The binder covered a face of the target, a CYTH domain-containing protein from Chloroflexota, made of several β-strands and an adjoining loop. This surface mixed aliphatic and aromatic side chains with charged ones. The binder was a nanobody (VHH), numbered here sequentially rather than by an antibody scheme. All structures and changes in binding were computed, not measured.

Target sequence: MIRIRKTYTGVNPELLYAEIRDFTLKQGAVRGEDKLETYTLPDQSADFITRGTLTFNVKGEPGKESLRVHIVGSARGETKLMLDADEAHFPQEKLNAIQEDLDFIFGSYEAEG

Starting nanobody: QVQLQESGGGLVQPGGSLRLSCAASGGTSTNALESWVRQAPGEGREWVSSIDVEDGFPFYADSVKGRFTIARDNVKNTLYLLMDSLKSDDTAVYYCAKLDFGSGPREYDHWGQGTQVTVSS

The two are predicted to dock like this:
């Protein structure tokens, strides 16, 4: 398993969700689950947290994941991204291409590690 | 039914430390956001910190970043808030809350009763 974690500041999680889905599908990935939800934080600011989950399956094997994407955060704060790839079933070159697309669009918003 | 029980509050000097605990019973779902929220007398609720239970990603309000640490023991189903470098304006009742994702409601599903933290010189 390859696990990639990134933190962004000032990135709309709904936008990140849509873009990474598109980047991944561009690589020919087989669509699994697709879920995006937004919840109000319990404070007076009426801030929101958005949580997105995308999965992609091994070709011909429904329910067997090759890639899981998890996004959680808010546009007014931090948005965190996890990519969990099964390297036996998700090629490293495709994972690299997705990361290059992410860096092109969102790289300037990435928080220092 | 999930029930939340906070503990670990108390009286502490400025610059001191406390560890709050929130024990959950009845729930094992990892598809959840668990949070600490505080309320000082005469003030509205203030979000302090959250953790996404599935991925372990922590989030902090700017007012506590660098001083507070949220953590979770998945075996004990217990949420923690480690508070360092406490200041007088950290004085509040601290609540834990749990939001189960995908359950429909747009509010936190479960709240504890709260634990008092008092920071006085």
């Amino acid at each position: 398993m390859i696990r990639i974690r990134k933190t962004y500041t000032g990135v709309n999680p709904e936008l990140l969700y849509a873009e990474i889905r598109d980047f991944t599908l561009k690589q020919g990935a087989v669509r699994g689950e697709d879920k995006l939800e937004t919840y109000t934080l319990p404070d007076q600011s009426a801030d929101f947290i958005t949580r997105g989950t995308l999965t992609f399956n091994v070709k011909g094997e429904p329910g067997k994941e090759s890639l899981r994407v998890h996004i959680v955060g808010s546009a007014r704060g931090e948005t965190k991204l996890m990519l969990d790839a099964d390297e036996a079933h998700f090629p490293q070159e495709k994972l690299n291409a997705i990361q290059e697309d992410l860096d092109f669009i969102f790289g300037s918003y990435e928080a220092e590690g | 039914q999930v029930q939340l029980q906070e503990s670990g509050g108390g009286l502490v000097q400025p610059g001191g430390s406390l560890r709050l605990s929130c024990a959950a019973s009845g729930g094992t779902s990892t598809n959840a956001l668990e949070s600490w929220v505080r309320q000082a007398p005469g003030e509205g609720r203030e979000w302090v910190s959250s953790i996404d239970v599935e991925d372990g990603f922590p989030f902090y309000a700017d007012s506590v970043k660098g001083r507070f640490t949220i953590a979770r023991d998945n075996v004990k189903n217990t949420l923690y808030l480690l508070m360092d470098s406490l200041k007088s304006d950290d004085t509040a009742v601290y609540y834990c809350a749990k939001l189960d994702f995908g359950s429909g409601p747009r509010e936190y599903d479960h709240w504890g009763q709260g634990t008092q933290v008092t920071v006085s010189s």

Each trial mutated the incumbent, the best nanobody so far, beginning with the starting design.

## Trial 1: F59→Y

Binder F59, in CDR2, lay against target V72, G73 and K80. The F59→Y variant was predicted to bind far more weakly than the incumbent. It could not be placed reliably on the target. Tyrosine adds only a hydroxyl, so this site may lack the room or a polar partner for one.

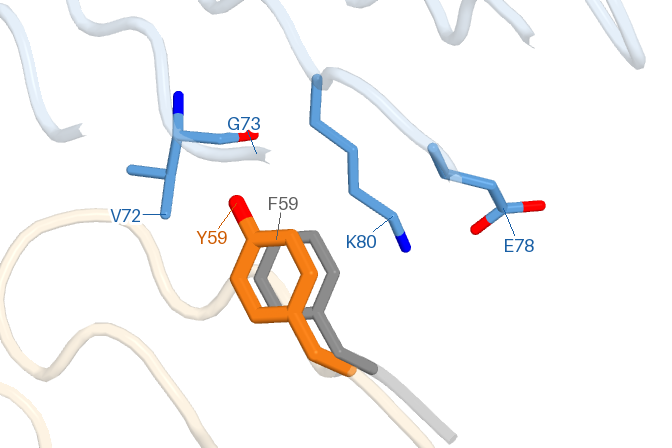
F59→Y is shown with the old side chain gray, the new one orange, and target V72, G73, E78 and K80 blue. Throughout, dashed lines are the polar contacts of just the one model drawn; the text follows the consensus of the predictions, so the two can differ.

## Trial 2: L99→T

In CDR3, binder L99 rested on target Y39. L99→T greatly reduced predicted affinity, and the binding geometry became uncertain. Shorter and more polar, threonine probably covered the aromatic ring poorly.

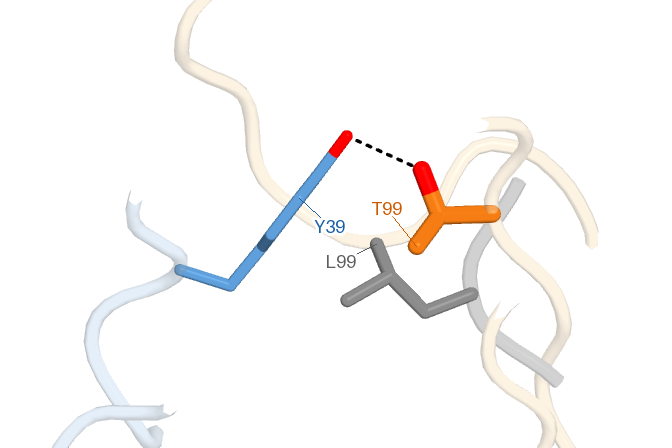
L99→T is shown beside target Y39.

## Trial 3: L99→M/G102→R

Both mutations fell in CDR3, where L99 touched target Y39 and the G102 backbone hydrogen-bonded to target E37 and Y39. The prediction was for much weaker binding, with no dependable pose. Flexible methionine or bulky arginine could have been responsible.

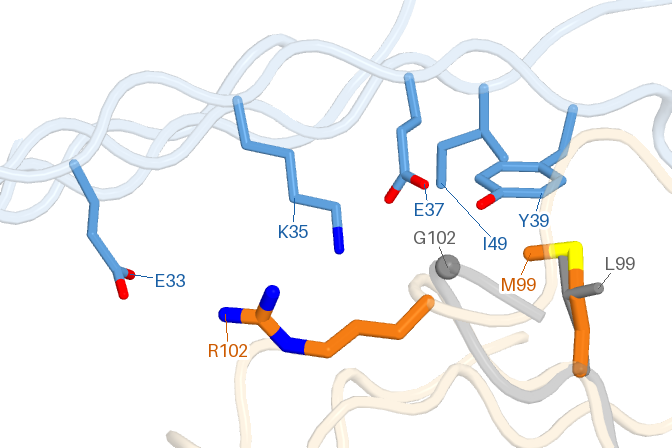
L99→M/G102→R is overlaid on the incumbent's pose near target K35, E37 and Y39.

## Trial 4: D52→N/D55→N

In CDR2, binder D52 formed a salt bridge with target R51. Binder D55 touched and hydrogen-bonded to target H70, and made a backbone hydrogen bond to target R5. The variant was modelled as a far weaker binder, and its contacts were unresolved. Asparagine keeps aspartate's shape, so lost charge at either position was a plausible cause.

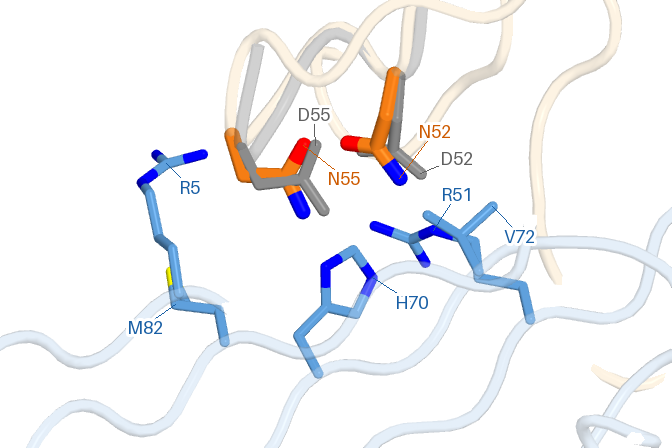
D52→N/D55→N is overlaid on the incumbent's pose near target R5, R51 and H70.

## Trial 5: F57→S/R106→L

Binder F57, in CDR2, sat among target R5, V72, K80, L81 and M82, while R106 in CDR3 grazed target T38 and Y39. The pair sharply lowered computed affinity and left no trustworthy pose. Removing a ring from a largely nonpolar patch seemed the likelier cause, though it was not isolated.

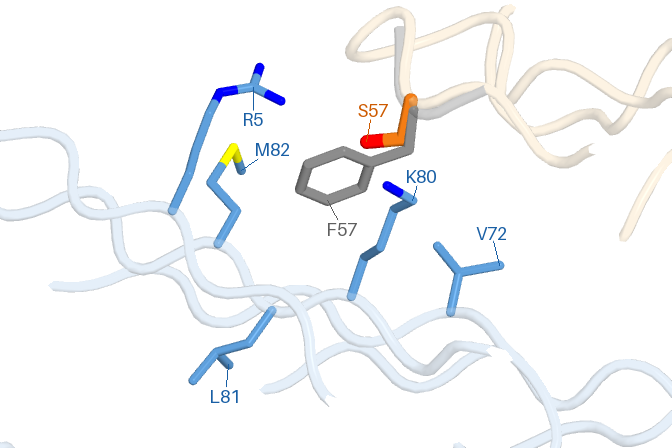
F57→S is overlaid on the incumbent's pose among target R5, V72, K80, L81 and M82.

## Trial 6: D52→Q/F101→D

Binder D52 paired with target R51, and F101 in CDR3 leaned on target Y39 and R51. Binding was predicted to weaken greatly, and no reliable complex emerged. Both mutations altered partners of the same arginine, so lost charge pairing, lost aromatic packing or both may have mattered.

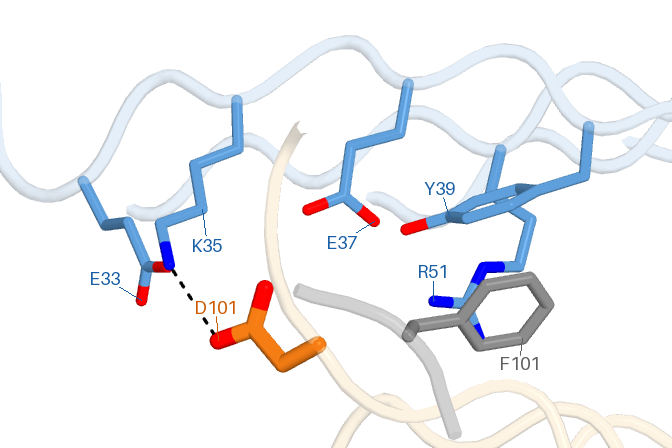
F101→D is shown with target E37, Y39 and R51.

## Trial 7: L99→T/Y108→E

Within CDR3, L99 contacted target Y39, and Y108 contacted P42 in the target's loop. This variant was a weaker binder than the incumbent in the prediction. Its placement was uncertain, but both mutations put polar groups where nonpolar packing had probably helped.

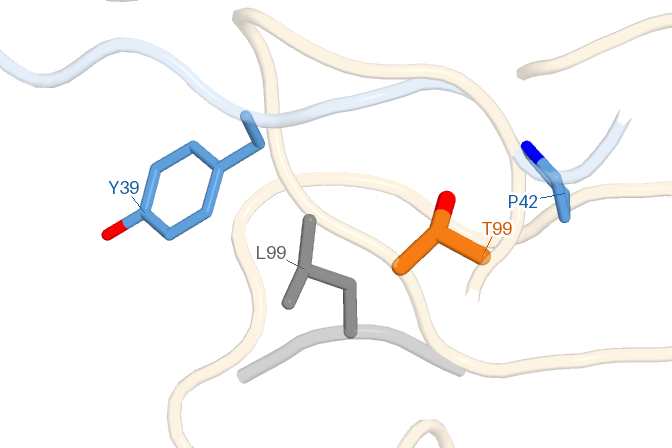
L99→T is overlaid on the incumbent's pose near target Y39 and P42.

## Trial 8: N31→K/L99→F

Binder N31, in CDR1, hydrogen-bonded to target R51, and binder L99 met target Y39. Together the mutations cut predicted affinity steeply, leaving the pose unsettled. Lysine may have repelled the arginine, or phenylalanine may have crowded a space suited to leucine.

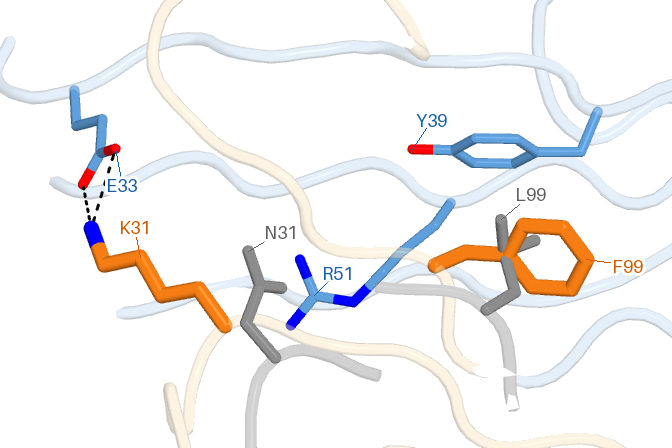
N31→K/L99→F is shown with target E33, Y39 and R51.

## Trial 9: P58→I/Y108→F

Binder P58, in CDR2, brushed target K80, and binder Y108 lay on target P42. Predicted binding improved, and this variant became the incumbent.

Binder I58 still only skimmed target K80, but F108 reached target L41 as well as P42. Binder R106 also gained a backbone-to-backbone hydrogen bond with target T40. Dropping the hydroxyl may have let the ring settle against the loop's nonpolar side chains, although neither mutation was tested alone.

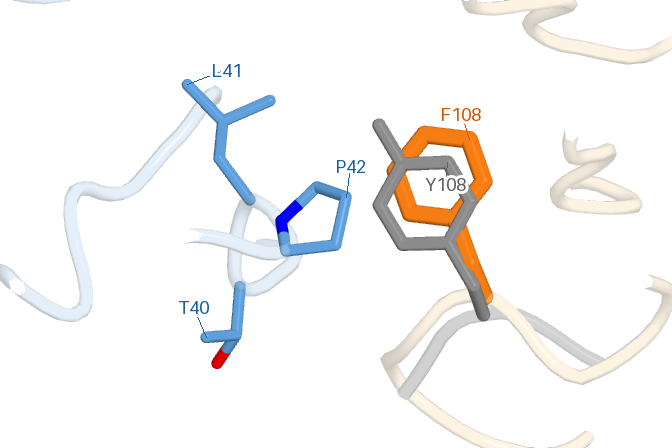
Y108→F is shown beside target T40, L41 and P42.

## Trial 10: E54→Q/P105→M

Binder E54, in CDR2, formed a salt bridge with target R51 and touched target H70. P105 in CDR3 had no consistent contact. The variant was predicted to be a stronger binder, and both mutations were carried forward.

Q54 only lightly touched target R51 and H70, and M105 grazed target Y39. Framework W47 gained a backbone hydrogen bond to target D43. The contacts at the mutated positions did not explain the gain.

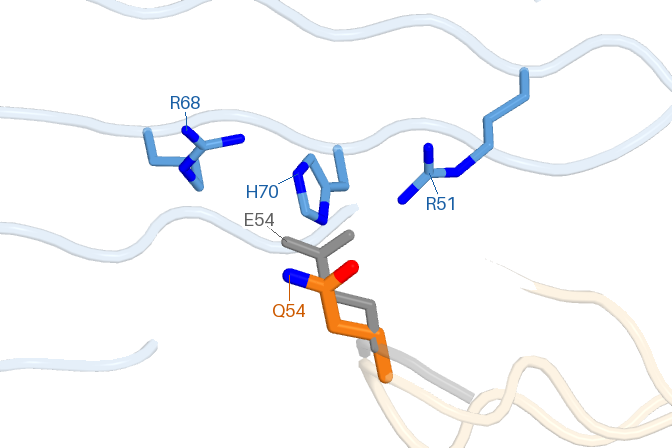
E54→Q is shown with target R51, R68 and H70.

## Trial 11: Q54→E

This mutation returned glutamate to binder position 54, where glutamine had skimmed target R51 and H70. It greatly reduced computed affinity, so Q54 stayed.

The salt bridge with target R51 returned, while binder W47 lost its bond to target D43. With M105 unchanged, the trial isolated a preference for glutamine in this background. Perhaps another acid beside binder D52 and D55 cost more in repulsion and lost hydration than the salt bridge repaid.

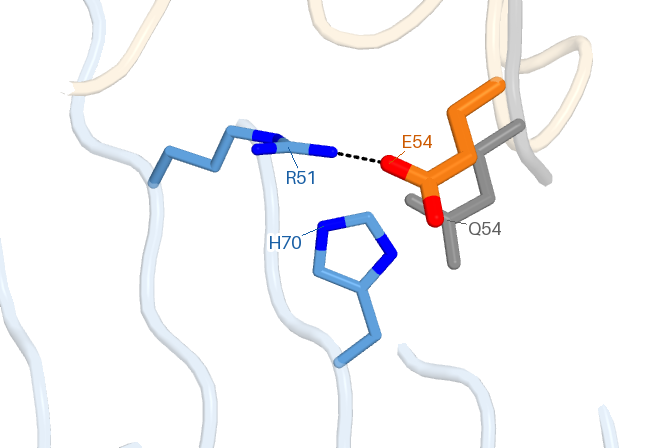
Q54→E is shown with target R51 and H70.

## Trial 12: F57→R/I58→R

Binder F57 occupied the patch around target V72 and M82, and in this incumbent I58 made a backbone hydrogen bond to target K80. The prediction was for far weaker binding, without a credible pose. Added positive charges near target R5 and K80 could have compounded the loss of the ring.

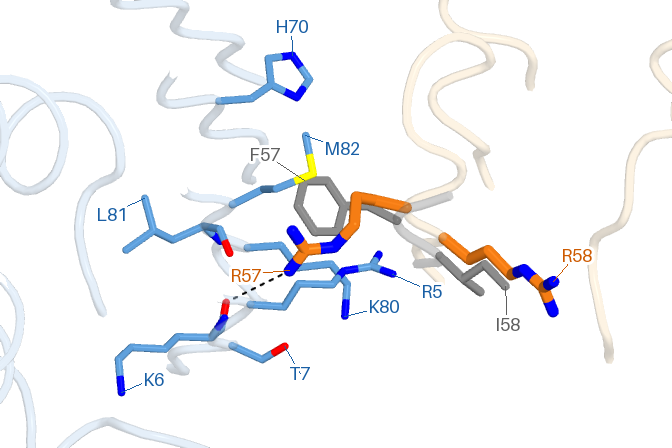
F57→R/I58→R is shown with target R5, H70, K80, L81 and M82.

## Trial 13: F57→M

Here binder F57, which contacted target R5, V72, K80, L81 and M82, was mutated alone. The variant was modelled as a far weaker binder than the incumbent.

Methionine exchanged target R5 for H70 and kept the other neighbours. Binder Q54 gained a hydrogen bond to target R51, and binder D55 reached target M82. These contacts did not account for the loss, but a flat, rigid ring may fit this patch better than a flexible chain.

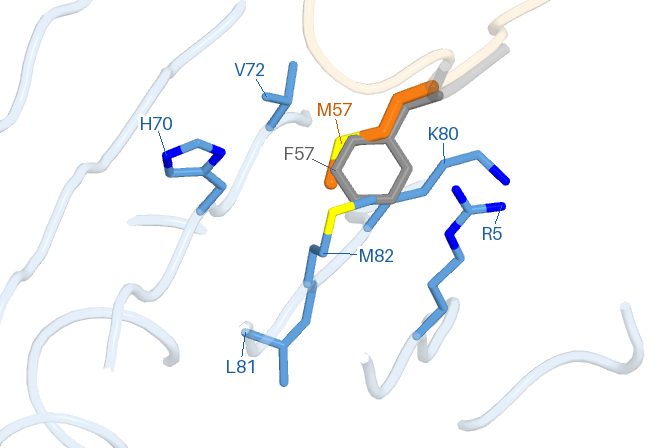
F57→M is shown among target R5, H70, V72, K80, L81 and M82.

## Trial 14: F57→V/L99→I

Binder F57 covered the patch around target V72, and binder L99 adjoined target Y39. The pair lowered predicted affinity severely, and no pose could be trusted. Both replacements were hydrophobic but β-branched, suggesting that size or shape mattered at one or both sites.

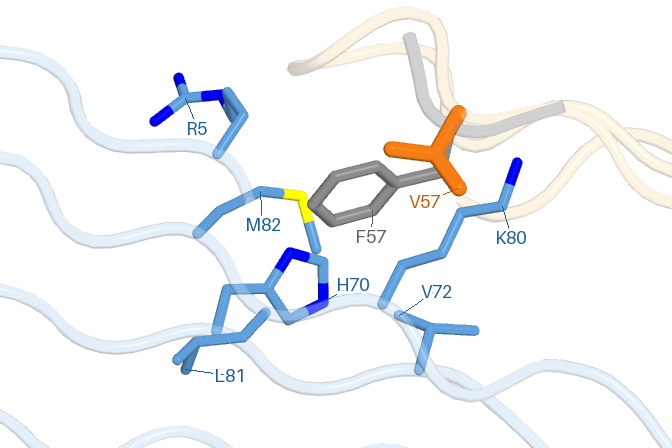
F57→V is shown among target R5, H70, V72, K80, L81 and M82.

## Trial 15: G102→N

The backbone of binder G102 hydrogen-bonded to target Y39. Predicted binding was about unchanged, and the incumbent stayed. N102 made no persistent contact, while binder F59 picked up target I49. The glycine's bond was apparently dispensable or compensated.

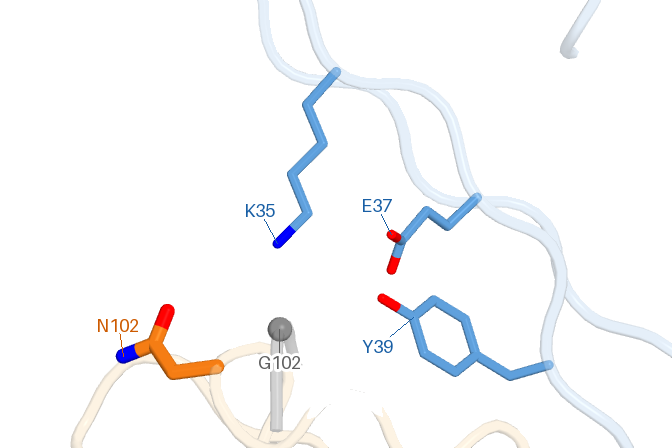
G102→N is shown near target K35, E37 and Y39.

## Trial 16: D55→T

Binder D55 lay against target H70, hydrogen-bonding to it and, through the backbone, to target R5. The D55→T variant was predicted to bind more strongly and became the incumbent.

T55 gave up those bonds and nestled against target H70 and M82. Binder Q54 gained a hydrogen bond to target R51 and binder F59 reached target I49, while binder W47 and G102 lost their backbone bonds to the target. Threonine's methyl group may have suited the edge of the nonpolar patch better than a carboxylate.

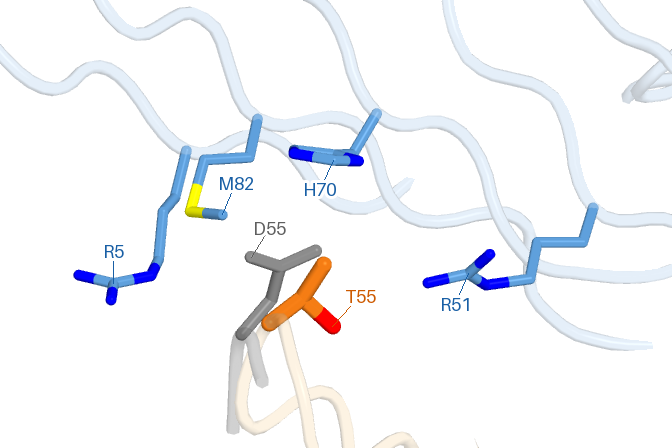
D55→T is shown with target R5, R51, H70 and M82.

## Trial 17: N31→D/F57→M

Binder N31 hydrogen-bonded to target R51, and binder F57 rested on target V72, K80, L81 and M82. The pair reduced computed affinity and was dropped.

D31 formed a salt bridge with target R51, and M57 kept the ring's neighbours while adding target H70. Given trial 13, methionine was the likelier liability, and the effect of D31 itself remained unknown.

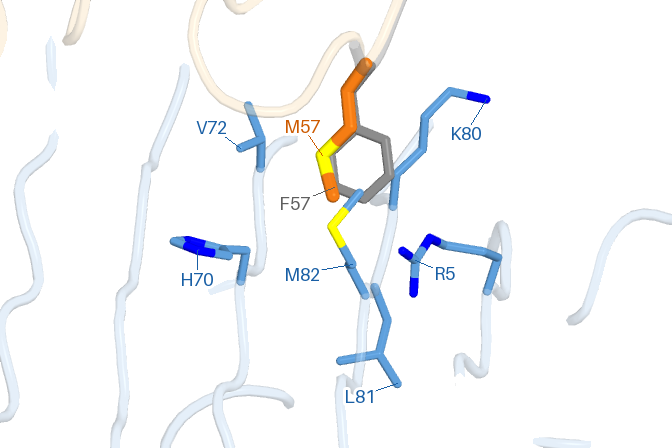
F57→M is shown with target H70, V72, K80, L81 and M82.

## Trial 18: R106→S/F108→E

Binder R106 lay along target Y39 and hydrogen-bonded to the backbone of target T38 and T40. Binder F108 covered target L41 and P42. Binding was predicted to weaken greatly relative to the incumbent.

Neither new residue held a steady contact. Binder V37, R45 and F59 also lost contact with target P42, Q44 and I49, respectively, although binder W47, Q54 and L99 gained interactions. Removing both large side chains probably loosened the hold on the target's loop.

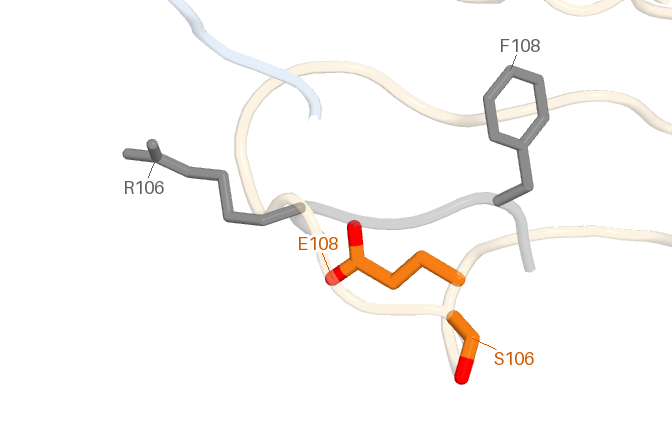
R106→S/F108→E is shown with the incumbent overlaid on the variant's pose and no target residue near enough to draw.

## The final design

The best design came from trial 16 and carried E54→Q/D55→T/P58→I/P105→M/Y108→F. It was predicted to bind far better than the start, with a confidently modelled interface.

Final nanobody: QVQLQESGGGLVQPGGSLRLSCAASGGTSTNALESWVRQAPGEGREWVSSIDVQTGFIFYADSVKGRFTIARDNVKNTLYLLMDSLKSDDTAVYYCAKLDFGSGMREFDHWGQGTQVTVSS

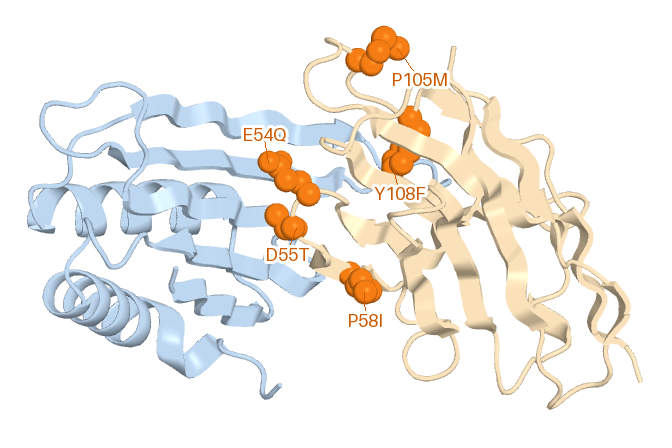
The final complex is shown with the target pale blue, the binder pale orange and side chains differing from the start as orange spheres.

On the target's strands, the predictions favored phenylalanine at binder positions 57 and 59, over the patch around target V72 and K80, with threonine at 55 beside target H70 and M82. Around target R51, they favored binder N31, D52 and a neutral Q54. Target Y39 was best served by binder L99, accompanied by F101 and R106. Support for N31, D52, F101 and R106 came only from contacts and paired mutations.

At the target's loop, the favored design surrounded L41 and P42 with hydrophobic side chains: binder F108 and framework V37, W47 and W111. Binder I58 and M105 were never tested alone, and position 102 tolerated asparagine.

The predictions argued against a hydroxyl on the ring at binder position 59, losing the ring at 57, replacing leucine at 99, and an acid at 54 or, less certainly, at 101 or 108. Overall, they favored well-fitted nonpolar packing, and an added salt bridge did not guarantee a gain.